Scientist: What surface does this minibinder cover on its target, a bacterial GAF domain-containing protein?

The target sequence is MKDKTKLLITLEELLKKDFSLDEKIKEALKLIFEAFEAKNCTFHRADSGDSFLHLVDQIGLPEKIAQIASKIPIGKGMAGICAERKEAVTMCNLQKDESGVARPAAKDTKVEGAVVVPLINKEGKVIATLGIGKSGEYDYSDDEIVSLKKCAQLLMEKLSQ

The starting binder, 63 residues long, is MDIVELLRRLDDADRETRKELLREYFRENNSEESKSDVYLASMFSGPYKEIIKPYDEVIEEIS

Backbone model:
């Protein structure tokens, strides 16, 4: 298990500081990006109509890709599927093929592993999503996903306030 | 066709149409950056799982 206890402690302390919510999200993404050694990370919030996810902040996406990710319909893409299903979504889990058709090894085309986790409030509504990606065919472990979910829970509690 | 229009059309297409759209796009946008951009963008659009498999097949064809 990659030990994320230090990340969670540091994140809790960050969230207690007298910073604006926007600044807390920005700093939290930096902590998560570094601790998971991510190539990119994203934080989206659901709009009041629950139709779209809006990008709040990101690290590591090319500008044109960040623009594409700026408004995501619920049910579309990894983040939109995560929000619709109310559960973590990984690239690996969605690409498994029980018929034996394996995803070919990616050429040097920057294939990445990714996971998105939901931020779910006390009413069971997804209010935001938190995503990370890593270079190469990376299969995020259950322990890594649990750690990311814990980060998401801490952020969710702050957003609810 | 730019990447935004490509993604819009990929969303509504069947598998063979997705492959043809990707072939068309990569005939005019054949840099490694363009390939990486489509891959990353697919993570945020439409039924990305159904897009990624045709993407991998087309990338292999043009390699």

Colleague: It covers a largely hydrophobic patch that includes target Ile65, Ile68, Met78 and Met91, bordered by charged residues such as Lys64, Lys76 and Glu112. Binder helices 1, 3 and 4 lie against it. All structures and effects here are computed rather than measured, each effect reflecting a model's assessment of the predicted interface.

Scientist: What does the replacement D56K, in binder helix 4, do?

Colleague: It is predicted to be beneficial and is kept. Asp56 forms a salt bridge with target Arg103, whereas lysine hydrogen bonds to the backbone of target Lys110. A longer, positive side chain may suit this edge better.

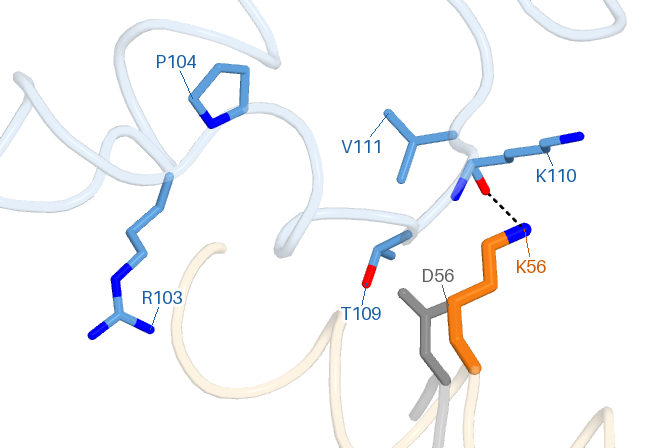
D56K, with the old side chain gray, the new one orange, and target residues including Arg103 and Lys110 blue. In every panel, a dashed line is a polar contact in that particular model; the text counts only contacts that most of the models share.

Scientist: And L40M, in helix 3?

Colleague: That is expected to hurt relative to the best design so far, so Leu40 stays. Methionine retains leucine's contact with target Ile65 and adds Pro62, but binder Gly46 loses its backbone hydrogen bond to target Gly77. The extra reach may not repay that loss.

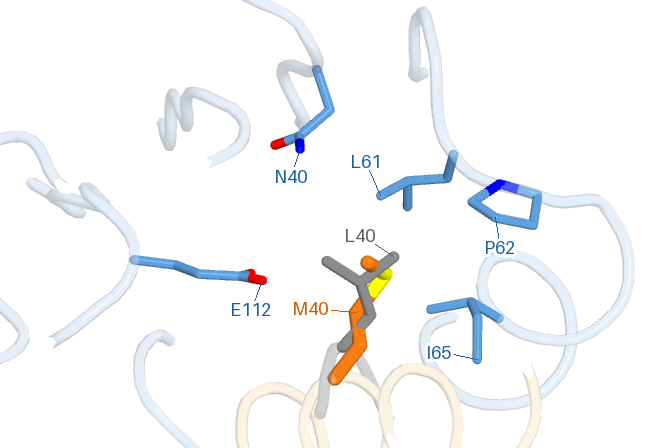
L40M beside target Leu61, Pro62 and Ile65.

Scientist: How does Y48L fare in helix 4?

Colleague: It is predicted to be deleterious and is dropped. Like tyrosine, leucine rests against target Met78, Met91 and Leu94, and it also meets Gly77, so the contacts offer no clear explanation.

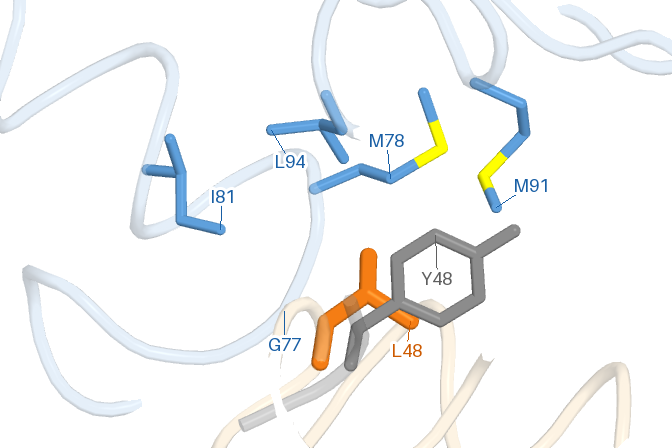
Y48L among target Gly77, Met78, Met91 and Leu94.

Scientist: What about S45V, in the loop after helix 3?

Colleague: This replacement is expected to help, and it joins D56K. Serine only grazes target Gly77, while valine makes a backbone hydrogen bond with it. Since the side chain takes no part in that bond, its branching may work by steadying the loop.

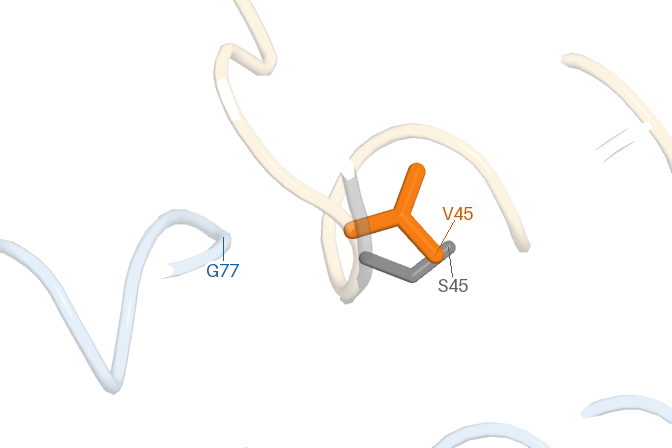
S45V next to target Gly77.

Scientist: What happens with L40F?

Colleague: The mutant is predicted to be strongly deleterious. Leu40 now nestles against target Pro62 and Ile65, but phenylalanine merely brushes Asn40 and Ile65. Binder Tyr48 also loses a hydrogen bond to the backbone of target Thr90. The rigid ring probably fits poorly, and leucine remains.

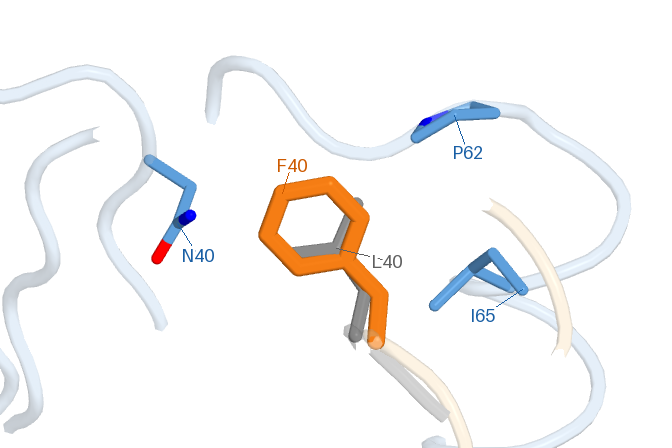
L40F with target Asn40, Pro62 and Ile65.

Scientist: And Y48M together with K53F, both in helix 4?

Colleague: The pair is expected to hurt greatly and is discarded. Methionine gains target Leu94 but gives up Ile81 and the bond to Thr90. Phe53 reaches target Gln95, where lysine has no stable partner, and binder Met43 loses its packing against target Met78. Losing tyrosine is a plausible cause, but the two effects cannot be separated.

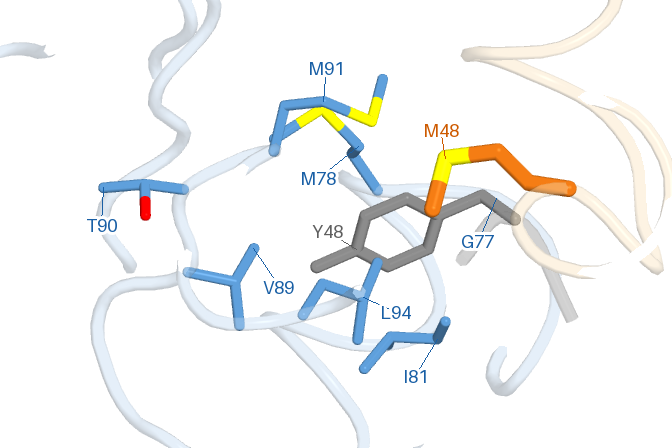
Y48M among target Met78, Ile81, Thr90 and Leu94.

Scientist: What does L7F do in helix 1?

Colleague: It is predicted to be deleterious, so it is left out. Either side chain touches target Ile68. Binder Asp2 and Ile3 gain contacts, but helix 3 loses a salt bridge to target Lys64, a hydrogen bond to Glu112 and contact with Pro62. The added bulk may shift how the binder sits.

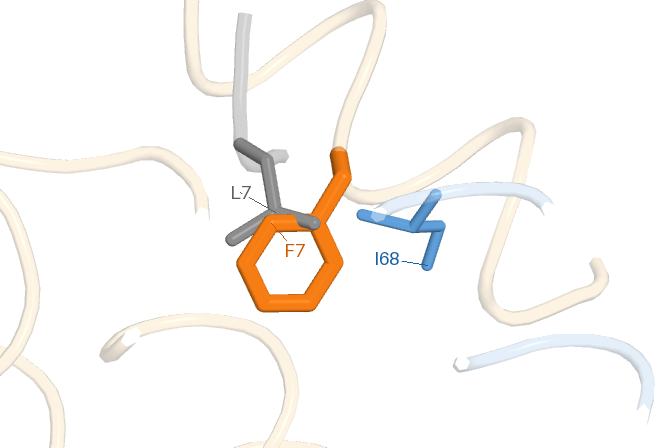
L7F beside target Ile68.

Scientist: How about A41G, in helix 3?

Colleague: It is predicted to be beneficial and is carried forward. Alanine leans on target Ile68, while glycine hardly reaches Ile65 or Ile68. Binder Asp37 loses its salt bridge to target Lys64 and its packing against Ile65, and binder Lys56 loses its hydrogen bond. However, binder Ile3 and Val4 now meet target Lys64, with Val4 also covering Ile68. Removing the methyl group may let helix 1 settle closer.

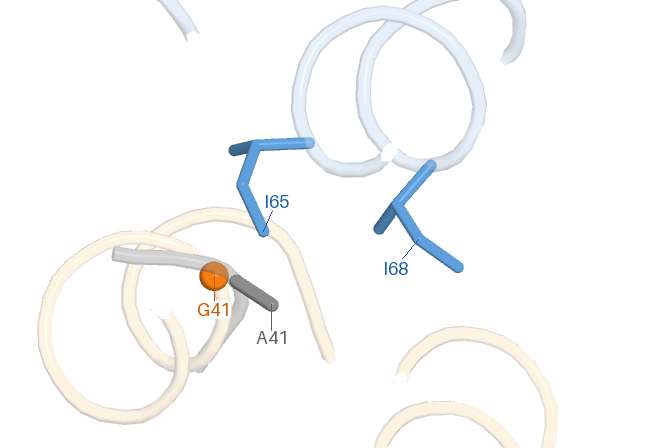
A41G near target Ile65 and Ile68.

Scientist: And D37F, a turn earlier in that helix?

Colleague: The prediction is neutral, and the best design so far stands. Aspartate only skims target Pro62 and Ile65. Phenylalanine makes fuller contact with Pro62, to no apparent advantage.

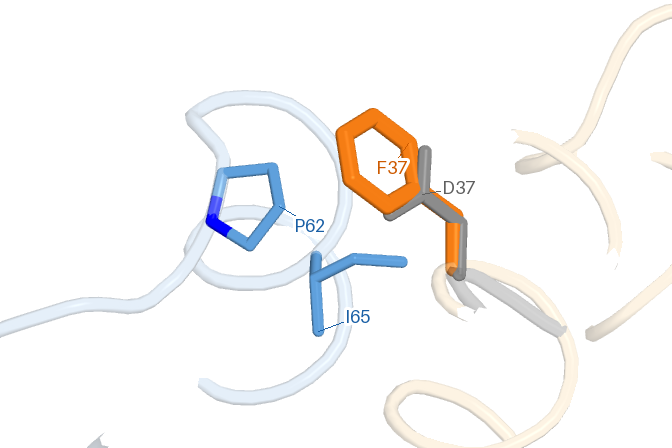
D37F near target Pro62 and Ile65.

Scientist: What of Y39R in helix 3, combined with I51Q in helix 4?

Colleague: Together they are predicted to be strongly deleterious, and neither is kept. Arginine still lies against target Val111 and Glu112, but trades tyrosine's hydrogen bond to the Glu112 backbone for a salt bridge. Neither side chain at binder position 51 has a lasting target contact. Elsewhere, salt bridges to target Lys64 appear, while binder Val4, Asp11 and Leu40 each lose packing. Either replacement could be responsible.

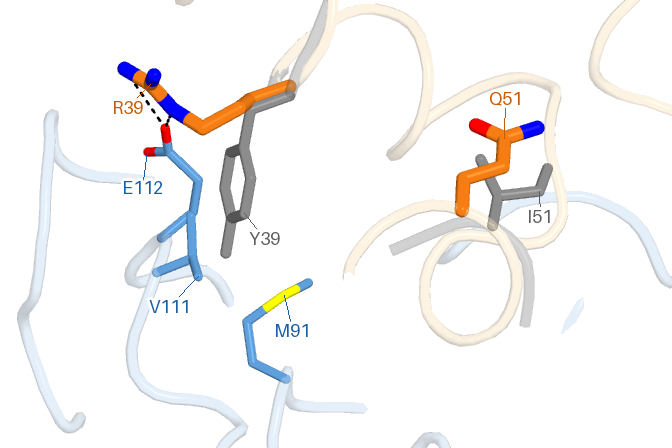
Y39R and I51Q with target Met91, Val111 and Glu112.

Scientist: What does Y48L do now that S45V and A41G are present?

Colleague: It is expected to hurt severely, so tyrosine stays. Tyr48 spans target Gly77, Met78, Ile81 and Met91 and bonds to the Thr90 backbone. Leucine holds only Leu94, and the backbone bond from binder Gly46 to target Gly77 disappears. Leucine seems too small to stand in for the ring.

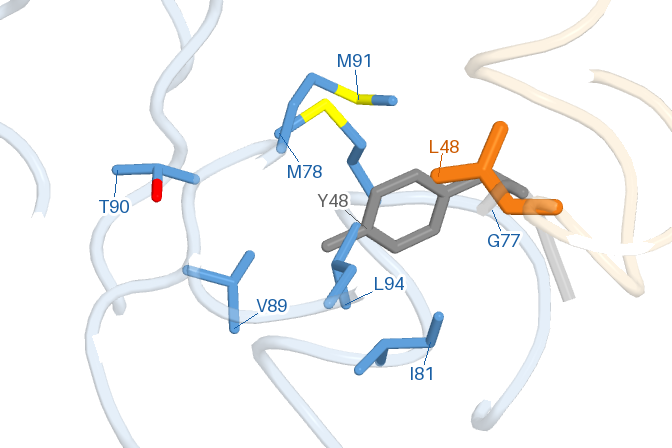
Y48L with target Gly77, Ile81, Thr90 and Leu94.

Scientist: And Y39R paired with its neighbor, L40I?

Colleague: This mutant is predicted to be deleterious and is set aside. Arg39 again swaps the backbone bond for a salt bridge with target Glu112, and here loses Val111. Leu40 sits against target Leu61, Pro62 and Ile65, whereas isoleucine only grazes Leu61 and Ile65. The charge pair apparently cannot offset these losses, though neither replacement is seen alone.

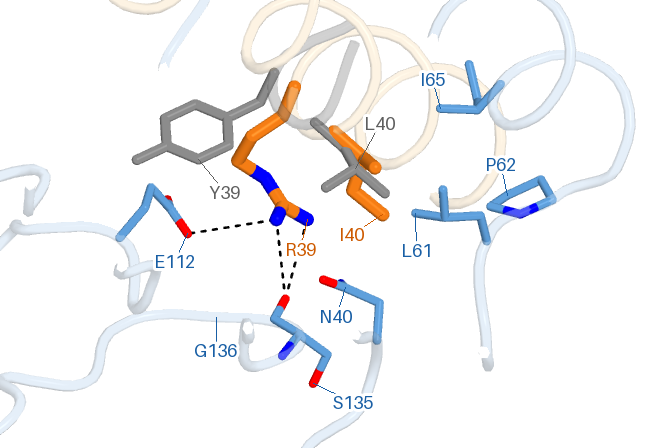
Y39R and L40I with target Leu61, Pro62, Ile65 and Glu112.

Scientist: What does reversing a charge with D37K do?

Colleague: It is expected to make little difference, and Asp37 remains. Lysine rests on target Pro62, which aspartate scarcely reaches. With acidic, aromatic and basic residues faring alike, this position looks tolerant.

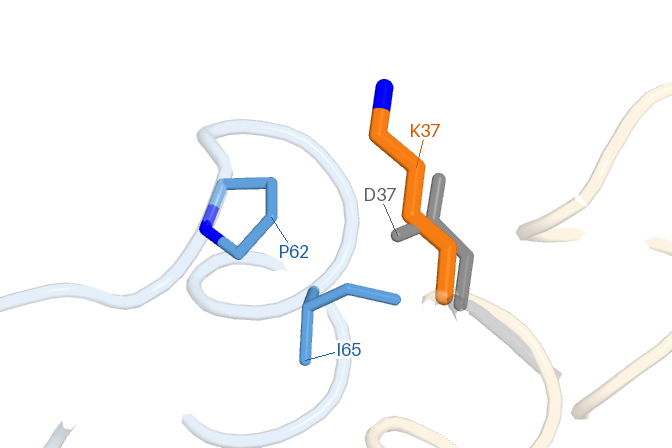
D37K beside target Pro62 and Ile65.

Scientist: How does Y48E compare with the best design so far?

Colleague: It is predicted to be highly deleterious and is not adopted. Tyrosine's packing and hydrogen bond give way to glancing contact with target Ile81 and Leu94, and binder Val4 and Asp11 lose contacts too. A carboxylate is probably costly to bury in this hydrophobic site.

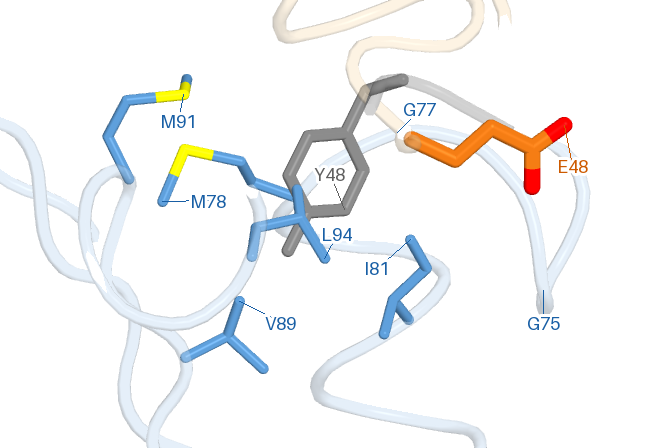
Y48E among target Met78, Ile81, Met91 and Leu94.

Scientist: What about L7A in helix 1 with M43L in helix 3?

Colleague: The pair is expected to help, and both are kept. Ala7 still touches target Ile68. Leu43 preserves methionine's backbone hydrogen bond and packing with target Met78 but lets go of Ala114, while binder Leu40 loses target Pro62. These contacts do not explain the gain, and neither replacement can take the credit alone.

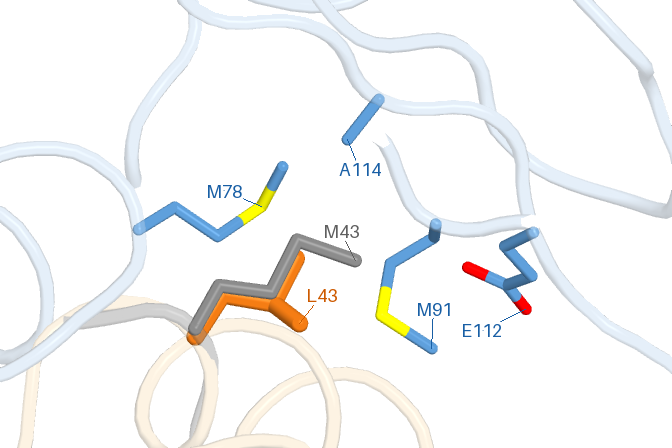
M43L with target Met78, Met91 and Ala114.

Scientist: And Y48L on that background?

Colleague: It is predicted to be strongly deleterious, leaving Tyr48 in place. Leucine keeps target Met78 and Ile81 but loses Gly77, Met91 and the bond to Thr90. Binder Ile52 also parts from Met91. This again suggests that tyrosine's ring, its hydroxyl or both matter.

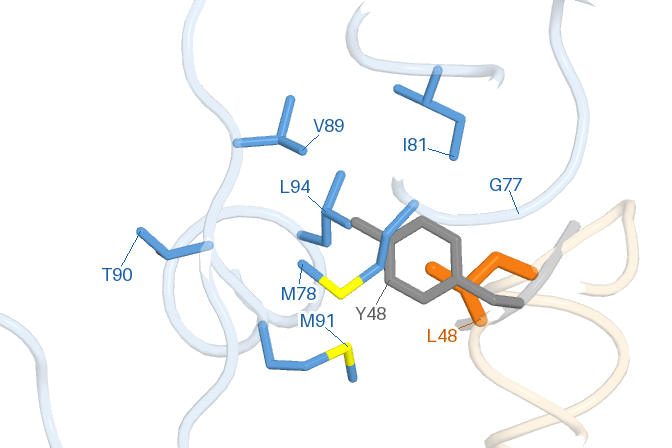
Y48L beside target Met78, Ile81, Thr90 and Met91.

Scientist: Which design comes out best overall?

Colleague: The one carrying L7A, A41G, M43L, S45V and D56K. It is predicted to be far better than the start, and its interface is modelled with confidence.

Its sequence is MDIVELARRLDDADRETRKELLREYFRENNSEESKSDVYLGSLFVGPYKEIIKPYKEVIEEIS

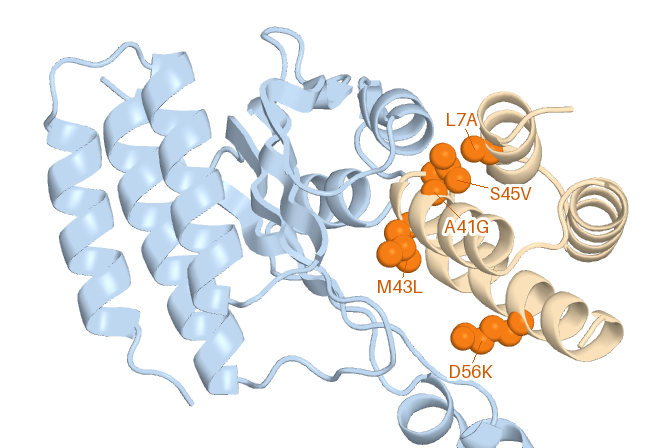
The final complex, with the target pale blue, the binder pale orange and side chains that differ from the start as orange spheres.

Scientist: So what does this target want from a binder?

Colleague: The predictions favor a hydrophobic center secured by hydrogen bonds to the target's backbone. Binder Tyr48 has the clearest support, covering target Met78, Ile81 and Met91 while bonding to Thr90. Leucine is preferred at binder position 40, against target Leu61 and Ile65. Binder Phe44 lies among target Leu61, Ile65, Ala69 and Ile72, although no mutant probes it. Binder Tyr39, Leu43 and Gly46 bond to the backbone of target Glu112, Met78 and Gly77, respectively.

Around that center, the predictions favor glycine at binder position 41, valine at 45, lysine at 56, and Ala7 with Leu43 as a pair. Binder Asp2 and Asp11 supply salt bridges to target Lys64 and Lys76, and binder position 37 accepts varied chemistry. The replacements to avoid, by these predictions, are leucine or glutamate at 48, methionine or phenylalanine at 40, and phenylalanine at 7. Arginine at 39 and methionine at 48 also look unfavorable, though each appears only alongside another replacement.